Nanobody variants against the putative ribosomal protein YlxQ

The target is YlxQ, a putative ribosomal protein from Bacillota. Its sequence, which may cover just one domain, is: MNEERLYSFLGIIKKAGKLAAGYNNCIFDIKKDKCKLLIIAENASDNTKDKFESLCKGRKLSYFIFGDKERLGSCIGKASMSVLAIKDENMSKVVQSMFE

The site spans helices bearing the target's charged D46, K49, D50, E53 and K57 and nonpolar F99, a strand running from Y63 to F66, and the loop residues E42 and E100.

The binder is a nanobody with this starting sequence: QVQLVESGGGLVQPGGSLRLSCAASGFPSGSFGSYAMGWFRQAPGQGLEAVAAISSFGGVTYYADSVKGRFTISRDNSKNTLYLQMNSLRAEDTAVYYCAAGRTSFERLYGRVEYWGQGTLVTVSS

Here is the predicted structure of the unmutated complex.
């Protein structure tokens, strides 16, 4: 598995308008049932991990712990990002297949 | 229902090698890859010790100082299997080894384990 391919694809998802980034935006999209897959940075704070792990488990929403805040931010043209929400079913399946 | 089943334990001489496997079943299709996995061990009369952990993606690993350089954790998400290659075994490696899984970062796995295996005994006899 090539991590750089995943970071590159997240940038494509962002450009397609199918990515929410950041704590509040991701919570909003999860609660509106628009999030199909959540990515949580390995070095996100314990509070962030606790919040999103609990929220995803309660809604049976798939999520992966992957990467680091600075790389997740930079791959989508932003500063540090602890969480990203993928809003497209097909794109989320491509991401999931990369964890094989 | 999720089950973790360890295998590959046994009796081995010091300096020998063993490979432990942990076969996971009952995970919804494709969901095994969302779990961090780890090996824990408990020697007689001792507390539980984290031995090694691996991220859901498989690219990040942790090893206890006592096993670093001798043990290698790996996973094959297409086979729902976790492995521990144990080389240069020592008497102090004697323990029951447990497979563990949790939907958290690998460094937080201790204390956030969702599923445990039943354990496999490794005995290193001098």
């Amino acid at each position: 598995m090539n991590e750089e391919r995943l970071y590159s694809f997240l940038g494509i998802i962002k450009k397609a308008g199918k990515l929410a980034a950041g704590y509040n935006n991701c919570i909003f999209d999860i609660k509106k049932d628009k999030c199909k897959l959540l990515i949580i940075a390995e070095n996100a704070s314990d509070n962030t991990k606790d919040k999103f792990e609990s929220l995803c488990k309660g809604r049976k929403l798939s999520y992966f712990i992957f990467g680091d805040k600075e790389r997740l931010g930079s791959c989508i043209g932003k500063a540090s990002m602890s969480v990203l929400a993928i809003k497209d079913e097909n794109m989320s399946k491509v991401v999931q297949s990369m964890f094989e | 229902q999720v089950q973790l089943v360890e295998s590959g334990g046994g009796l081995v001489q010091p300096g020998g090698s063993l490979r432990l496997s942990c076969a996971a079943s009952g995970f919804p299709s494709g969901s095994f890859g969302s779990y961090a996995m780890g090996w824990f061990r408990q020697a007689p009369g001792q507390g539980l010790e984290a031995v090694a952990a691996i991220s859901s993606f498989g690219g990040v690993t942790y090893y206890a100082d006592s096993v670093k350089g001798r043990f290698t954790i790996s996973r094959d998400n297409s086979k729902n299997t976790l492995y521990l290659q144990m080389n240069s075994l020592r008497a102090e490696d004697t323990a029951v080894y447990y497979c563990a899984a949790g939907r958290t970062s690998f460094e937080r796995l201790y204390g956030r384990v969702e599923y445990w295996g039943q354990g496999t005994l490794v005995t290193v006899s001098s």

Numbering is sequential along each chain and follows no antibody scheme. Of the binder's three variable loops, CDR3 faces the charged patch and target Y63, CDR1 meets target F64, and CDR2 lies against target I65, F66 and F99. Every structure and binding outcome described here comes from computation, not measurement. Each variant adds one mutation to the incumbent, the best design so far, and is compared with it. A mutation is carried forward only if its variant becomes the incumbent.

T104Y, in CDR3, is predicted to bind more weakly. The threonine hydrogen-bonds to target E53, while the tyrosine variant cannot be placed reliably. The ring may be too large to preserve that bond.

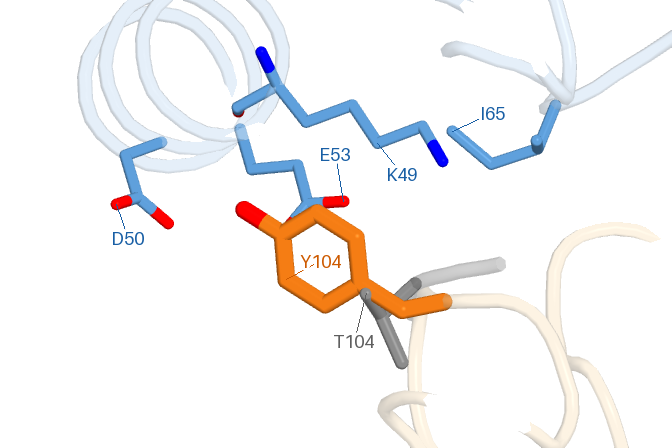
T104Y laid onto the earlier design's pose near target K49, D50, E53 and I65, with the old side chain gray, the new one orange and target residues blue. Each close-up shows one of several predicted models, with close polar atoms joined by dashes; the text counts only contacts that most of the models share.

T104S also lowers computed binding, and its pose is uncertain. Serine retains a hydroxyl that could reach target E53, so threonine's methyl group may matter too, perhaps by orienting the hydroxyl.

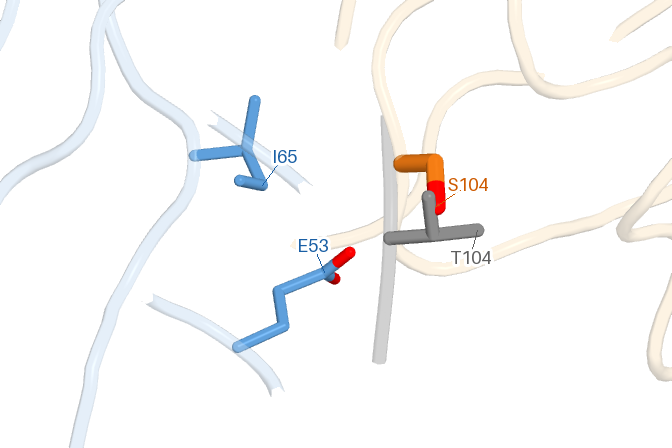
T104S with target E53 and I65.

F106V, also in CDR3, is predicted to bind more tightly. The phenylalanine only grazes target E42, whereas the valine's backbone hydrogen-bonds to it, and binder V60 now rests against E42 as well. A smaller side chain plausibly lets the loop settle closer. This variant becomes the incumbent.

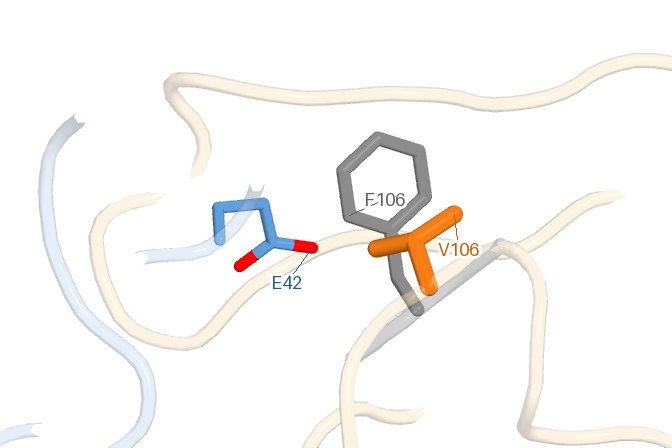
F106V with target E42.

V106Y is expected to reduce affinity. The backbone bond to target E42 and the packing by binder V60 both disappear. Tyrosine skims E42 much as phenylalanine does, supporting the idea that a ring holds the loop away.

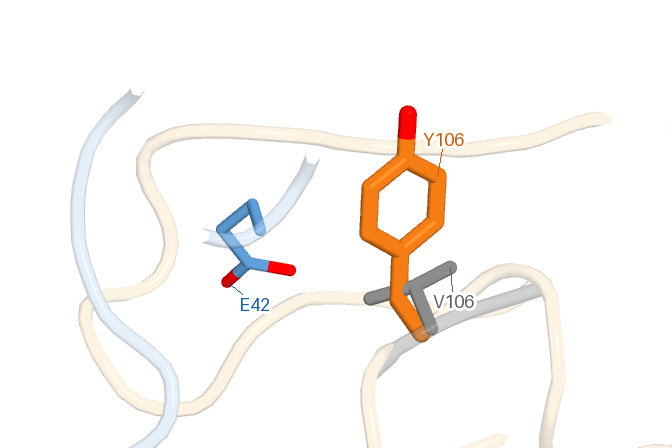
V106Y with target E42.

E114F, late in CDR3, is predicted to be strongly deleterious. It removes a salt bridge to target K57, and no dependable pose emerges. Phenylalanine has no charge to offer the lysine.

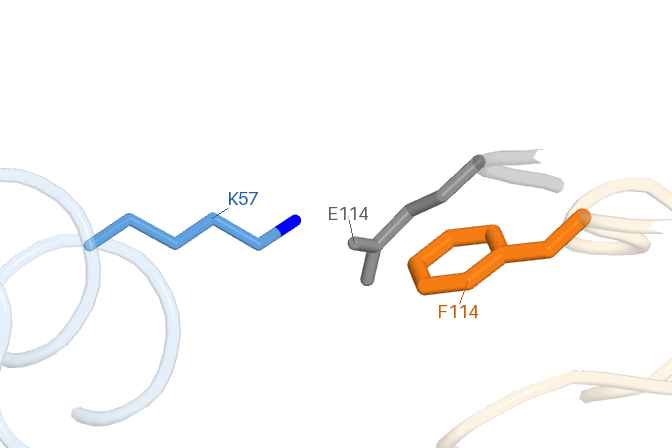
E114F with target K57.

With S105N in CDR3, computed binding goes down sharply. The serine lies against target K49 and hydrogen-bonds to it. Asparagine is polar too, so its extra bulk may be the problem, though the structure is too uncertain to tell.

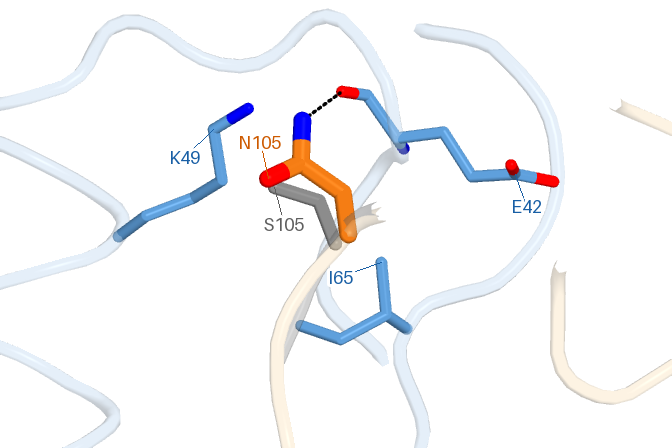
S105N with target E42, K49 and I65.

S34D, in CDR1, is heavily disfavored by the calculation. Serine sits against target F64, and the aspartate variant has no well-defined placement. A carboxylate beside a nonpolar ring would probably shed water without gaining a partner.

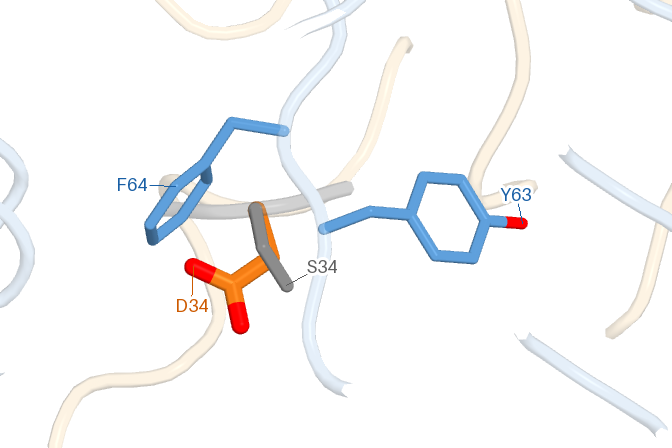
S34D with target Y63 and F64.

R103Q, in CDR3, is expected to enhance affinity greatly. Like the arginine, glutamine packs against target Y63 and hydrogen-bonds to it through its own backbone, but it adds a side-chain bond to the backbone of Y63. Amides pair well with exposed strand backbones, which may explain the gain. The new incumbent carries F106V and R103Q.

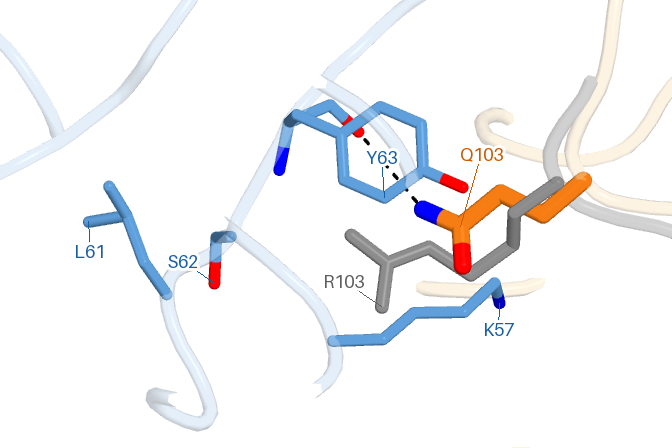
R103Q with target K57, L61, S62 and Y63.

S105D is predicted to bind much more weakly. Aspartate might seem able to turn serine's hydrogen bond with target K49 into a salt bridge, yet the model finds no convincing pose. As with asparagine, size may be at fault, and nearby target E42 could also repel the charge.

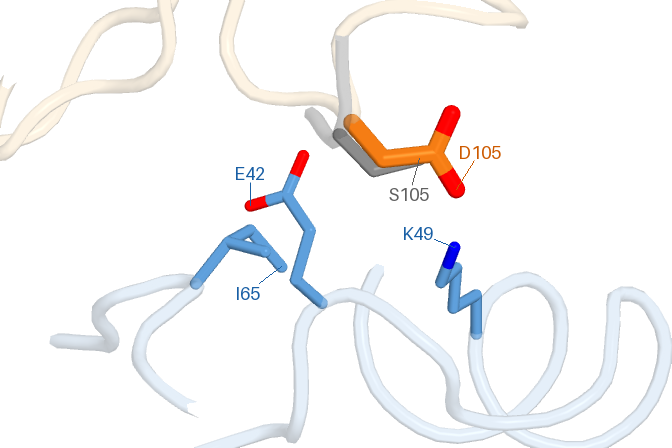
S105D laid onto the earlier design's pose, with target E42, K49 and I65.

Q103F sends computed binding down steeply and leaves the binder's position unresolved. Phenylalanine cannot supply glutamine's side-chain bond to the backbone of target Y63, and its ring may fit poorly there.

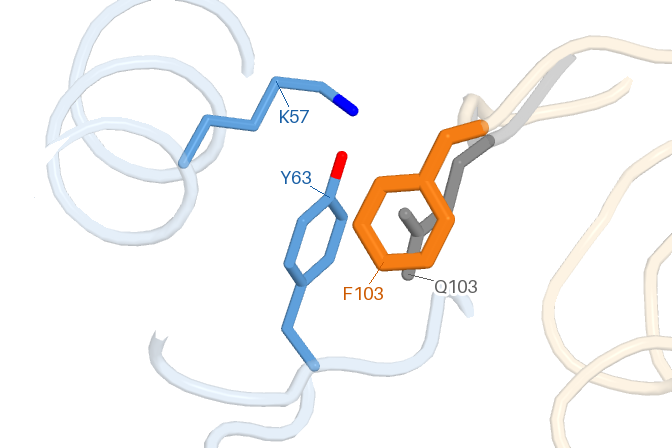
Q103F laid onto the earlier design's pose, with target K57 and Y63.

R108Y, in CDR3, is expected to reduce affinity severely. The arginine forms salt bridges with target D46, D50 and E53 while lying along K49. The variant has no trustworthy pose, probably because neutral tyrosine cannot satisfy this acidic cluster.

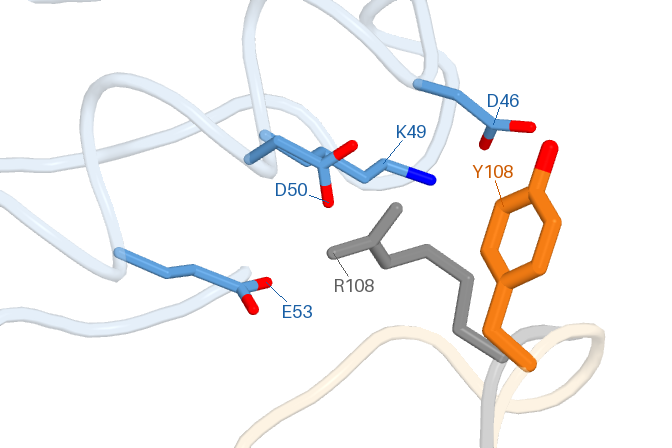
R108Y laid onto the earlier design's pose, with target D46, K49, D50 and E53.

The calculation disfavors E114Q. The salt bridge to target K57 dwindles to a glancing contact. Because glutamine has nearly the shape of glutamate, this comparison points to the charge itself as useful.

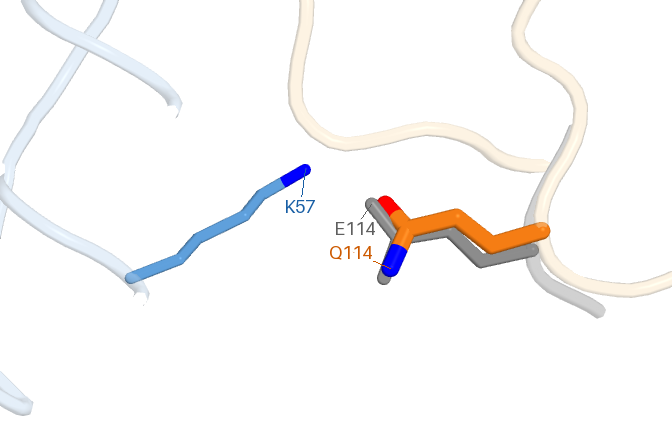
E114Q with target K57.

S56W, in CDR2, is predicted to be highly deleterious. Tryptophan keeps serine's contact with target F99 but loses the hydrogen bond to the backbone of target I65. Its bulk may also disturb how the loop sits, so the lost bond need not be the cause.

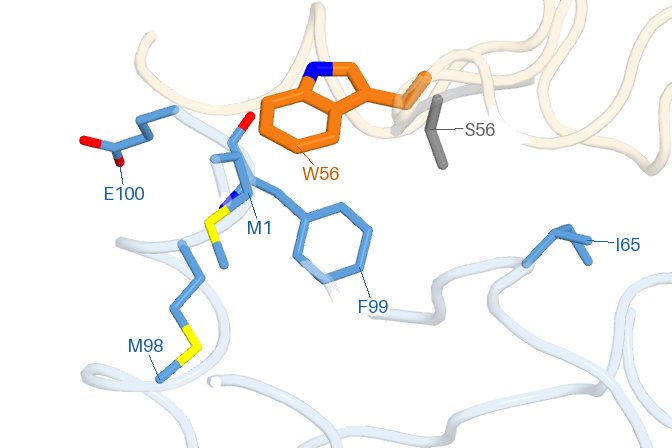
S56W with target M1, I65, M98, F99 and E100.

For T104N, computed binding falls a long way. Threonine's bond to target E53 gives way to an uncertain pose. With larger, smaller and similarly sized replacements all disfavored, the position appears to need threonine's particular branched shape and hydroxyl.

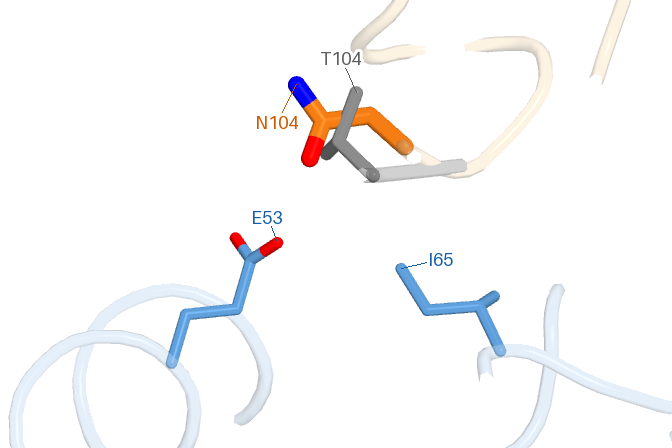
T104N with target E53 and I65.

E107R, in CDR3, is predicted to bind more weakly. Glutamate forms a salt bridge with target K49 while sitting near the like-charged D46. Arginine reverses this, pairing with D46 and approaching K49. Each has an attraction and a repulsion, so the contacts alone do not explain the preference.

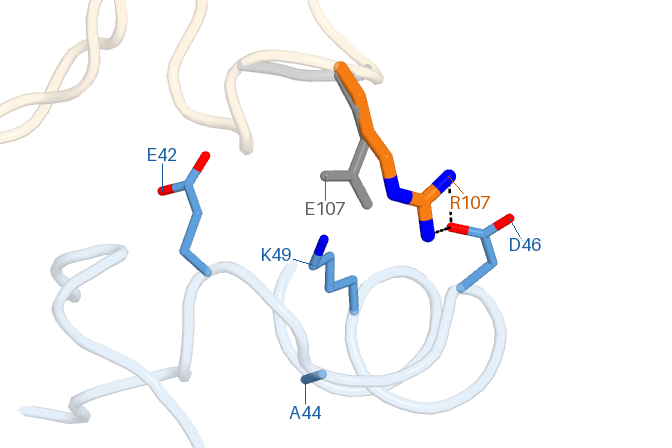
E107R with target E42, A44, D46 and K49.

G30H, in CDR1, is predicted to be neutral. Glycine hardly reaches target E100, whereas histidine packs against it and forms a hydrogen bond. Those contacts may merely repay the cost of displacing water, and the incumbent keeps glycine.

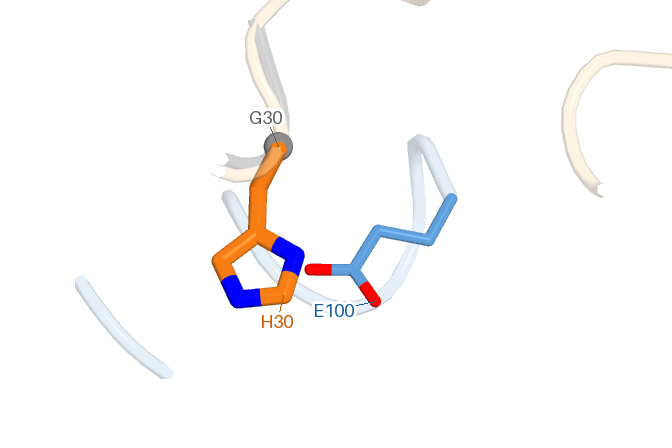
G30H with target E100.

S105H is strongly disfavored by the calculation. Histidine gives up serine's hydrogen bond to target K49, but contacts target I40, E42, K49 and I65 and bonds to E53 and the A41 backbone. Binder Q103 and R108 gain bonds to target K57 and D46, respectively. Meanwhile, binder S56 loses its bond to target I65, and binder V60 and V106 lose their packing and bond to target E42. The ring seems to force a rearrangement that costs more than it returns.

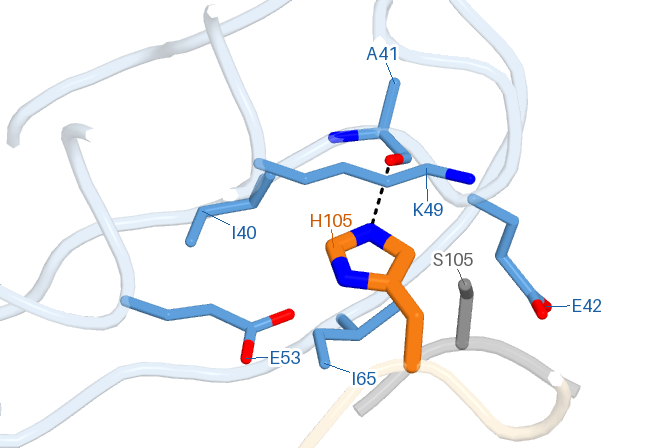
S105H with target I40, A41, E42, K49, E53 and I65.

F57L, in CDR2, is predicted to bind far more tightly. Phenylalanine touches target E3, L6, F66 and F99. Leucine retains only F66 and F99, and binder S56 loses its bond to the target I65 backbone. These losses do not explain the gain, although leucine may fit the aromatic patch with less strain. F57L joins F106V and R103Q in the incumbent.

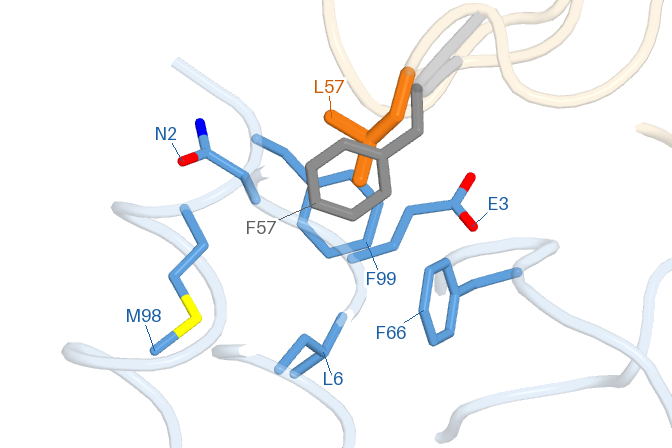
F57L with target N2, E3, L6, F66, M98 and F99.

Q103N is expected to reduce affinity. Asparagine preserves the packing on target Y63 and the bond made by its own backbone, but its side chain does not bond to the Y63 backbone. Being one methylene shorter, it probably cannot reach.

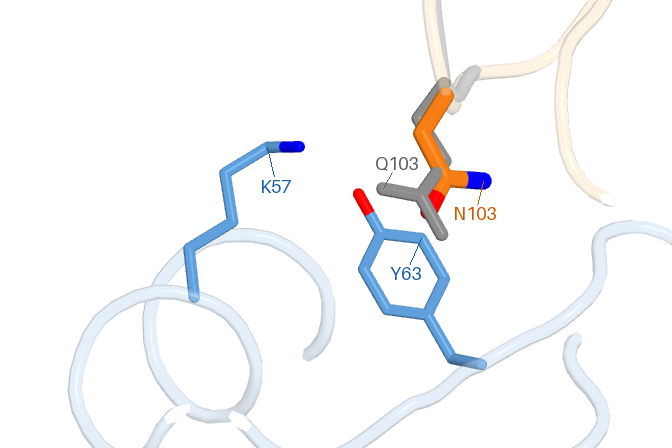
Q103N with target K57 and Y63.

The best design overall carries F57L, R103Q and F106V. It has a confidently modelled interface and is predicted to bind far more tightly than the start. Its sequence is: QVQLVESGGGLVQPGGSLRLSCAASGFPSGSFGSYAMGWFRQAPGQGLEAVAAISSLGGVTYYADSVKGRFTISRDNSKNTLYLQMNSLRAEDTAVYYCAAGQTSVERLYGRVEYWGQGTLVTVSS

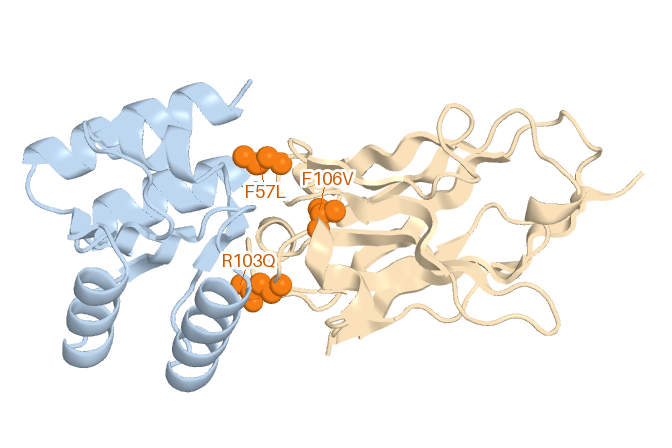
The final complex, with the target pale blue, the binder pale orange and the side chains that differ from the start as orange spheres.

Against YlxQ, the predictions favor a CDR3 that matches the charged helix: binder R108 against target D46, D50 and E53, binder E107 against K49, and binder E114 against K57. Binder R112 also pairs with target D50, and framework N77 meets target F99 and E100, though neither is varied here. Close to the helix, the calculation prefers the small hydroxyl side chains of binder T104 and S105, and at the strand it prefers binder Q103, an amide long enough to reach the backbone of target Y63.

Elsewhere the predictions favor modest size: binder V106 beside target E42, binder L57 on target F66 and F99, and serines at binder positions 34 and 56. They argue against aromatic rings at binder positions 56, 57 and 103 through 106, against acids at 34 and 105, and against removing or reversing the charges tested in CDR3. On this surface, a close fit of shape and charge appears to matter more than added contacts.